A binder for this site has to grip a helix that offers few large side chains at its center. Alanines and a glycine leave the backbone exposed, while leucines, glutamines and charged residues lie around them. The problem is to cover that shallow surface without crowding it or stranding polar groups away from water.

The target is a protein annotated as a fungal-specific transcription factor, from leotiomyceta. All structures and changes in binding described here come from a model's predictions, not from observation.

The target sequence: MASYISPVLPTGTSVDPRAVAFFDTFYRTSDTPTAHGQYAKLFLPDATLIMASKKAAGFDQILALRQGMWAAVAARSHTVSKIFPFGSDSNEFMLYGTVKYTSKTGQDSSKEWAAHAELVEDASGELKLPFYQVYLDTAAPAS

The starting binder, a 66-residue miniprotein: GLTKREKRRYFRIMVEVFQENGYTKEEAEDLAEGVSTLVKDKPGLTEEEVREETEEYIEKFVGPEY

The two are predicted to dock like this:
Amino acid sequence: MASYISPVLPTGTSVDPRAVAFFDTFYRTSDTPTAHGQYAKLFLPDATLIMASKKAAGFDQILALRQGMWAAVAARSHTVSKIFPFGSDSNEFMLYGTVKYTSKTGQDSSKEWAAHAELVEDASGELKLPFYQVYLDTAAPAS
Amino acid sequence: GLTKREKRRYFRIMVEVFQENGYTKEEAEDLAEGVSTLVKDKPGLTEEEVREETEEYIEKFVGPEY
Repeated sequence: MASYISPVLPTGTSVDPRAVAFFDTFYRTSDTPTAHGQYAKLFLPDATLIMASKKAAGFDQILALRQGMWAAVAARSHTVSKIFPFGSDSNEFMLYGTVKYTSKTGQDSSKEWAAHAELVEDASGELKLPFYQVYLDTAAPAS
Repeated sequence: GLTKREKRRYFRIMVEVFQENGYTKEEAEDLAEGVSTLVKDKPGLTEEEVREETEEYIEKFVGPEY
């Protein structure tokens, strides 16, 4: 499958290719309107998800938040500008980029975001998020 | 766990609350799955309690705040 994201990665510091592949899947899944269960399964069962002012703890709340985020949204499209590992061999990252929204009434908007992510392997060896927090710039101009 | 009858009753009440809050039937049914996940281990809720759970869900989890 062709890559979904094309982030700039640091020079001189190696970013684990598995982490880049995980984030490619994560933002592809994030932007797929019907993929609620698939999205929630990218998190550990006891993970914390913080989406700006909204917090979800554990699989059930993450699934519930994911569904609620799509109530008025027809489409989302993430662009990941850069991925920053927190040091050599780190499983902790900062990311930033933009996201475009199309509302169900056809109105478009765009927001800049940053994210704090942690990755770990689950029992089956798959990378999962124990933690993901999104920061959004609320000072964006009114449309 | 919830019985099939309880699941159906909760779901119907949830859809009604979402529709009262301006969602279409299709939107309300999708959102009711989110609330159902949160109440799946809460047998014996009254209609008022199911409505309260649904209104709390709207406050905490619904919308593209950003």

The binder meets the target with its second and third helices and its C-terminal tail. A script picks the edits, always in the binder, and each variant is compared with the template, the best design up to that point.

The first edit is T37I, in the second helix, where the binder's threonine rests against the target's Asp60 and Leu63. The variant ranks higher and becomes the template. Isoleucine keeps both contacts, and the binder's Phe61 now reaches the target's Ala56, although a backbone hydrogen bond from the binder's Gly34 to the target's Gln67 disappears. Isoleucine branches like threonine but is all hydrocarbon, which probably suits the neighboring leucine better.

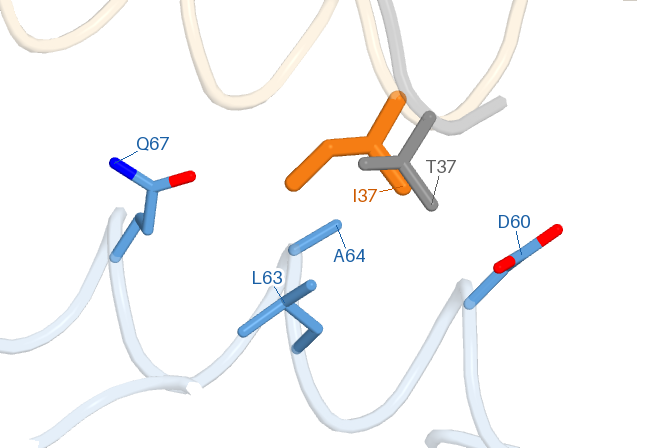
T37I beside the target's Asp60, Leu63, Ala64 and Gln67, with the old side chain gray, the new one orange and target residues blue. In every panel, a dashed line is a polar contact in that particular model; the text goes by what most predictions agree on, which may be fewer bonds.

Next come E27H, L31G, F61L and Y66K together. On the target, the original glutamate grazes Ala71, the leucine leans on it, the phenylalanine covers Ala56, Gln61 and Leu65, and the tyrosine touches Met51 while its backbone bonds to Arg76. This variant is predicted to bind far more weakly. The histidine finds the target's Lys104, but the glycine and lysine make no lasting contact, and the new leucine keeps only the target's Leu65. Lost nonpolar coverage is a likely cause, though no single edit can be blamed.

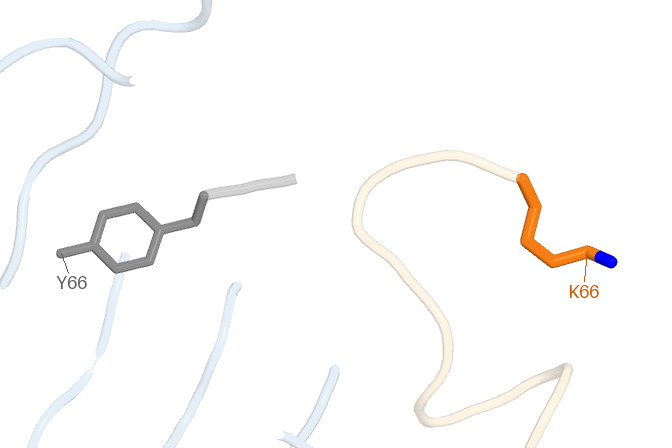
Y66K, with the old binder laid onto the new pose and no target residue near enough to draw.

Another variant combines E27F, K40H, P64Y and Y66L. Besides the binder's Glu27 and Tyr66, it replaces a lysine paired with the target's Asp60 and a tail proline that skims the target's Met69, Val73, Arg76 and Tyr101. It ranks far lower, and the model cannot place it reliably. Histidine, usually uncharged, would be a poor substitute in the salt bridge, but that is only one possible cause.

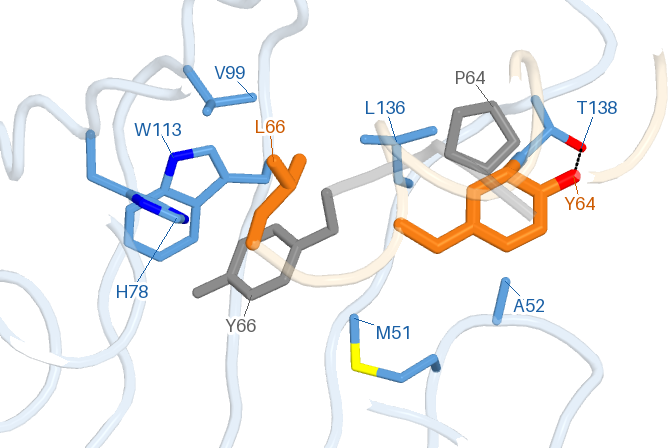
Y66L and P64Y, with the target's Met51, Ala52, Trp113 and Leu136.

L38F, Y57L, P64E and E65L alter that proline again, along with a leucine against the target's Gln61 and Ala64 and a glutamate against its Thr138. The binder's Tyr57, in the third helix, lies on the target's Ala64 and hydrogen-bonds to the backbone there and at Gly68. The result is far inferior by the score, with no dependable binding geometry. Leucine cannot make the tyrosine's side-chain hydrogen bonds, which may be part of the reason.

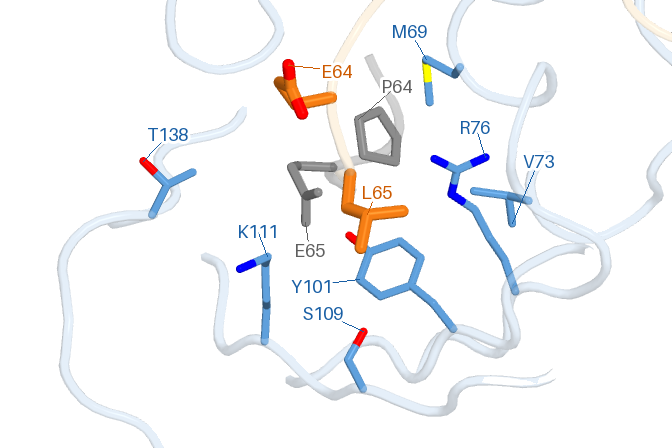
E65L and P64E near the target's Met69, Val73, Arg76, Tyr101 and Thr138.

G34L and G63W replace two binder glycines. The first sits just off the target's Ala64 and Gln67, and the second, in the tail, makes a backbone-to-backbone hydrogen bond with the target's Gly68. Predicted binding is much weaker, and the pose is uncertain. Where two backbones approach closely, there may be no room for large side chains.

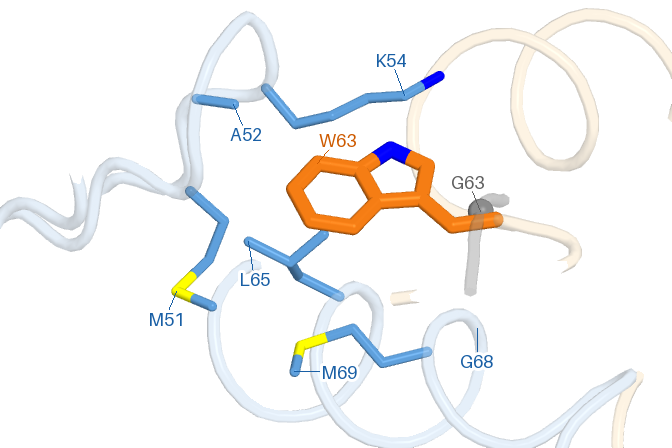
G63W among the target's Met51, Lys54, Leu65, Gly68 and Met69.

G34P changes the same helix glycine, paired with E59Q at a glutamate that brushes the target's Lys54. The pair ranks far lower. Proline does contact the target's Ala64 and Gln67, and glutamine stays loosely beside its Lys54, so the contacts do not explain the drop. Proline may distort the helix, and glutamine gives up a favorable charge.

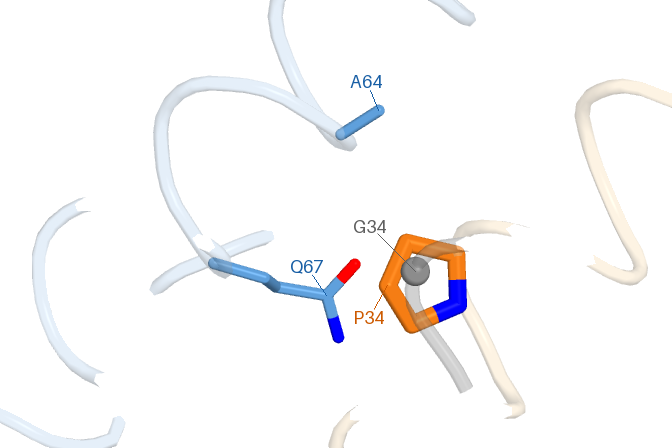
G34P beside the target's Ala64 and Gln67.

E33D, I37K, K40V and P64F change a glutamate at the edge of the target's Gln67, the isoleucine over its Leu63, the lysine paired with its Asp60, and the tail proline. By the score, this variant is much inferior, and no trustworthy pose emerges. Putting a charge on a nonpolar contact and removing a salt bridge could both be costly.

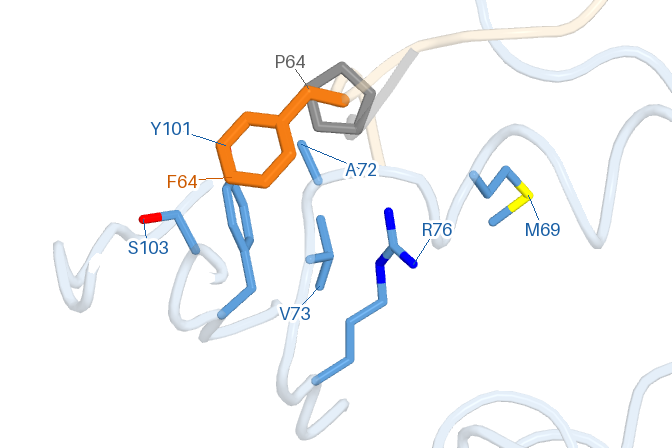
P64F near the target's Met69, Ala72, Val73, Arg76 and Tyr101.

E33Q and F61V revisit the glutamate near the target's Gln67 and the ring covering its Ala56, Gln61 and Leu65. The variant is predicted to bind much more weakly, and its placement is unresolved. As with leucine earlier, valine may be too small to span the phenylalanine's patch.

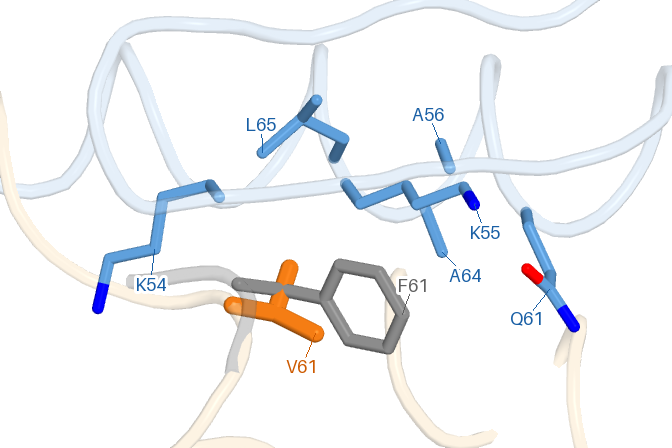
F61V with the target's Lys54, Ala56, Gln61, Ala64 and Leu65.

E33Y and Y57I swap that same glutamate and the tyrosine bonded to the target's helix backbone. This design ranks lower. Neither new residue holds a contact, and the binder's Ile37 loses the target's Leu63. The binder's Tyr23 and Val62 pick up the target's Ala71 and Gly68 respectively, apparently too little to compensate.

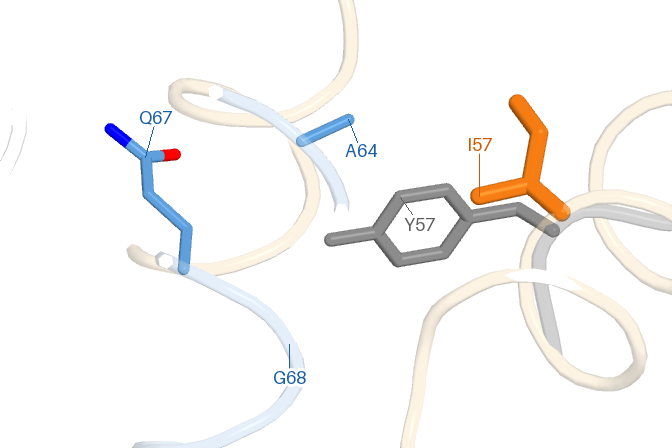
Y57I beside the target's Ala64, Gln67 and Gly68.

E27K, K40Q, Y57F and Y66H affect residues facing, in order, the target's Ala71, Asp60, helix backbone and Met51. The combination is far inferior by the score and has no reliable pose. Phenylalanine keeps the ring of the binder's Tyr57 without its hydroxyl, but with the salt bridge also removed, the hydroxyl's worth cannot be isolated.

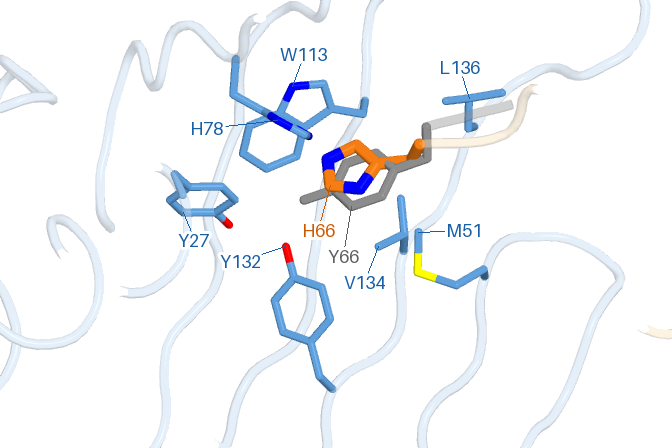
Y66H with the target's Met51, His78, Trp113, Val134 and Leu136.

Y57T and V62Y remove that tyrosine and place one in the tail, at a valine whose backbone bonds to the target's Lys54. Binding is predicted to be far weaker. The pose shifts, and the new tyrosine lies on the target's Ala64 and Gly68, bonding to the backbone of the former. Threonine makes no stable contact, and the binder's Phe61 loses the target's Leu65. A similar hydrogen bond from another position seems not to preserve the surrounding fit.

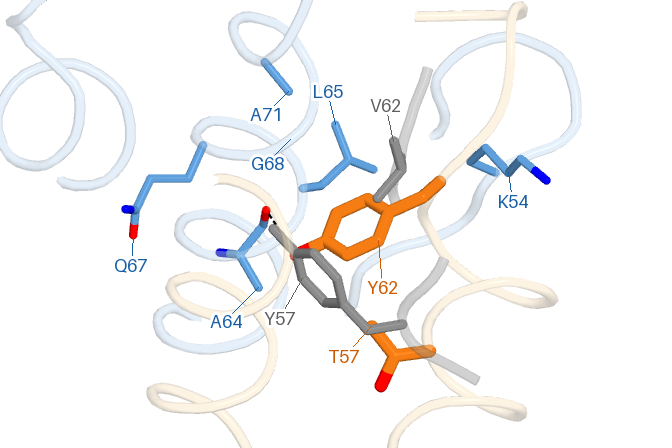
V62Y and Y57T with the target's Lys54, Ala64, Leu65 and Gly68.

F18A and E27I change a first-helix phenylalanine with no regular target contact and the glutamate grazing the target's Ala71. The variant is predicted to bind more tightly, and both edits enter the template. Isoleucine covers the target's Ala71 and Ala72, and the binder's Asp30 gains a salt bridge to the target's Lys104. A nonpolar side chain plausibly suits two methyl groups better than a carboxylate does. The new alanine stays off the interface, though an indirect contribution is possible.

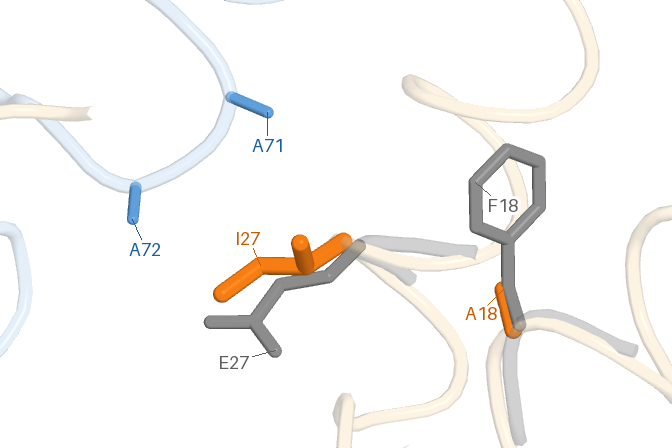
E27I and F18A, with the target's Ala71 and Ala72.

I37W alone enlarges the residue lying on the target's Asp60 and Leu63. It ranks lower. Tryptophan keeps the target's Leu63 and reaches its Phe59, but loses its Asp60. Since isoleucine outranks both threonine and tryptophan, this spot appears to favor a nonpolar side chain of moderate size.

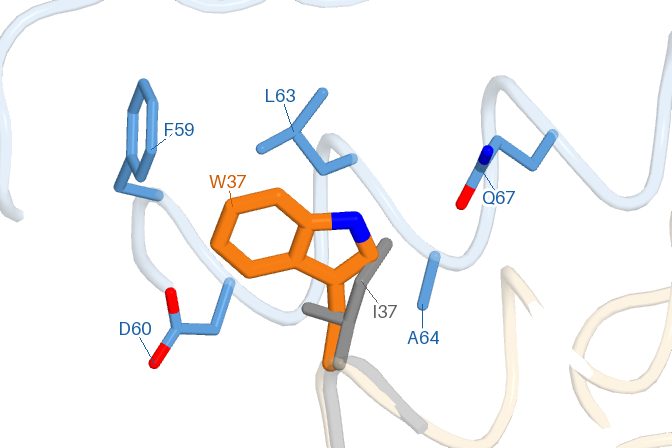
I37W with the target's Phe59, Asp60, Leu63, Ala64 and Gln67.

Q19M, E33I, E55L and E56D follow. Of the four original residues, only the binder's Glu33 approaches the target, lightly, at Gln67. The variant is superior by the score, and all four edits carry forward. Isoleucine settles against that glutamine, which also gains a hydrogen bond from the backbone of the binder's Asp30. The other three remain out of contact. A closer fit around the glutamine is a reasonable explanation, but the credit belongs to the group.

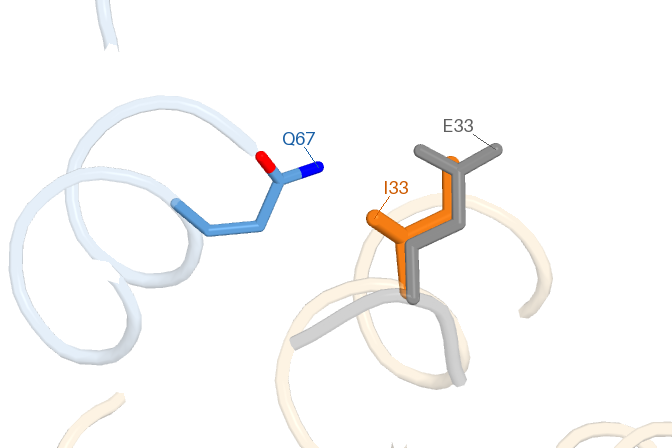
E33I beside the target's Gln67.

K60L and E65M replace a lysine just within reach of the target's Lys54 and a glutamate whose backbone now bonds to the target's Tyr101. The variant ranks much lower. It adopts a different pose, with leucine on the target's Ala52 and methionine on its Gln107. The added nonpolar residues may favor a poorer arrangement.

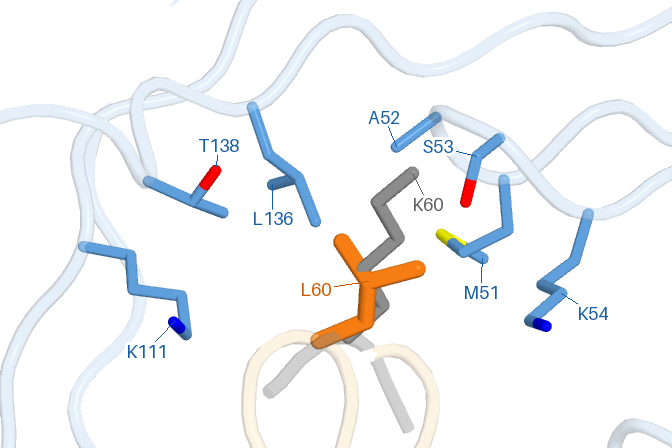
K60L, with the old binder laid onto the new pose, near the target's Met51, Ala52, Lys54 and Leu136.

Y66V changes the terminal tyrosine, which at this stage touches the target's Leu136 and bonds through its backbone to the target's Arg76. The ranking is about the same, and the template keeps tyrosine. Valine contacts the target's Met51 and Val134, suggesting that one nonpolar contact can replace another here. The earlier losses involving this position therefore need not reflect the missing ring.

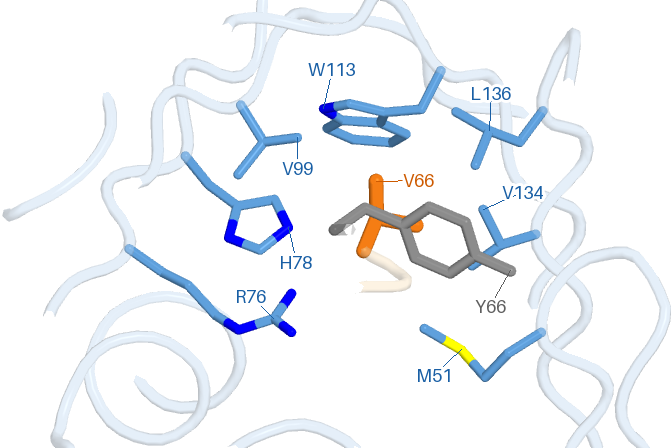
Y66V with the target's Met51, Arg76, Val134 and Leu136.

V62L and Y66R alter the same tyrosine and a valine now only skirting the target's Lys54 and Gly68. The pair is predicted to bind far more weakly. Leucine meets the target's Gly68, while arginine, like lysine before it, finds no lasting partner. A positive charge may be unwelcome near nonpolar residues and the target's Arg76, although the leucine could also contribute.

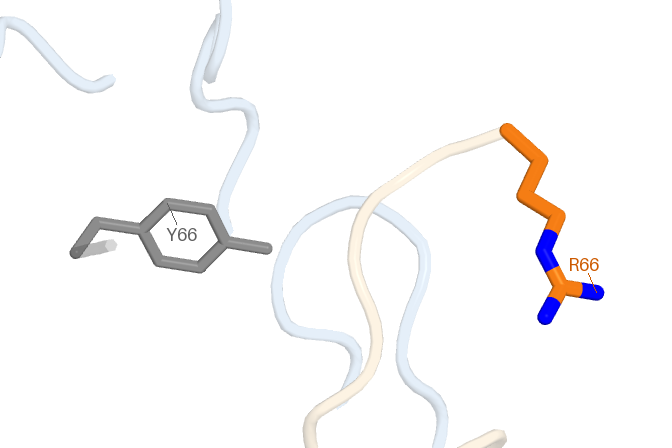
Y66R, with the old binder laid onto the new pose and no target residue within drawing range.

E26D and G34K change a glutamate outside the interface and the glycine facing the target's Ala64 and Gln67. The variant is far inferior by the score, and the model leaves its position in doubt. Crowding by lysine would fit the leucine and proline results, though each came with a second edit.

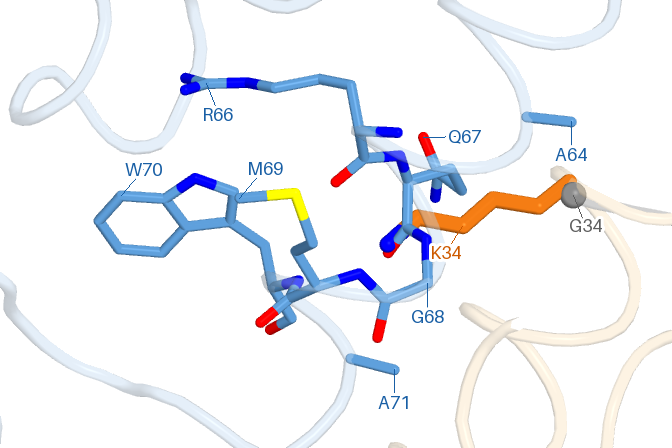
G34K, with the variant laid onto the earlier design's pose, near the target's Ala64, Gln67, Gly68 and Ala71.

The best design overall carries F18A, Q19M, E27I, E33I, T37I, E55L and E56D. It ranks far higher than the starting binder, and its interface is predicted with confidence.

Its sequence: GLTKREKRRYFRIMVEVAMENGYTKEIAEDLAIGVSILVKDKPGLTEEEVREETLDYIEKFVGPEY

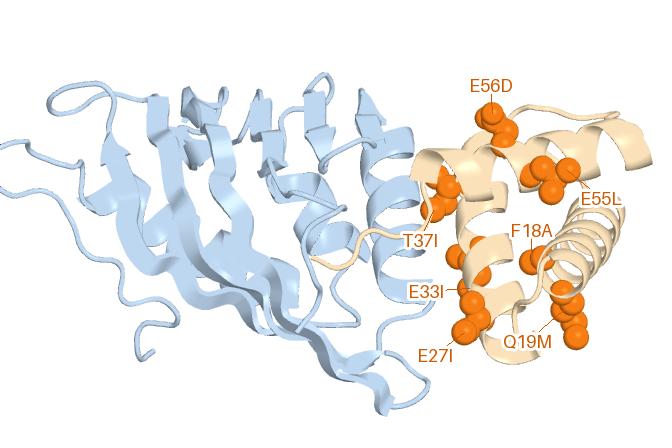
The final complex, with the target pale blue, the binder pale orange and side chains that differ from the start as orange spheres.

For this target, the predictions favor medium-sized nonpolar side chains along the binder's second helix. Ile27 and Leu31 cover the target's Ala71, Ile33 meets its Gln67, and Ile37 and Leu38 cover the stretch from its Asp60 to Ala64. Charges flank that strip, with the binder's Asp30 paired to the target's Lys104 and the binder's Lys40 to the target's Asp60.

On the third helix, they favor keeping the binder's Tyr57, which bonds to exposed target backbone, and its Phe61, which covers the target's Gln61 and Leu65. The binder's Glu59, Glu65 and Tyr66 add backbone hydrogen bonds to the target's Lys54, Tyr101 and Arg76 respectively, and position 66 accepts tyrosine or valine.

The clearest thing to avoid is tryptophan at binder position 37. On the less direct evidence of combined edits, the predictions also disfavor replacing the binder's Gly34, Lys40 or Tyr57, shrinking its Phe61, reworking tail positions 62 to 65, or ending the chain with a positively charged side chain.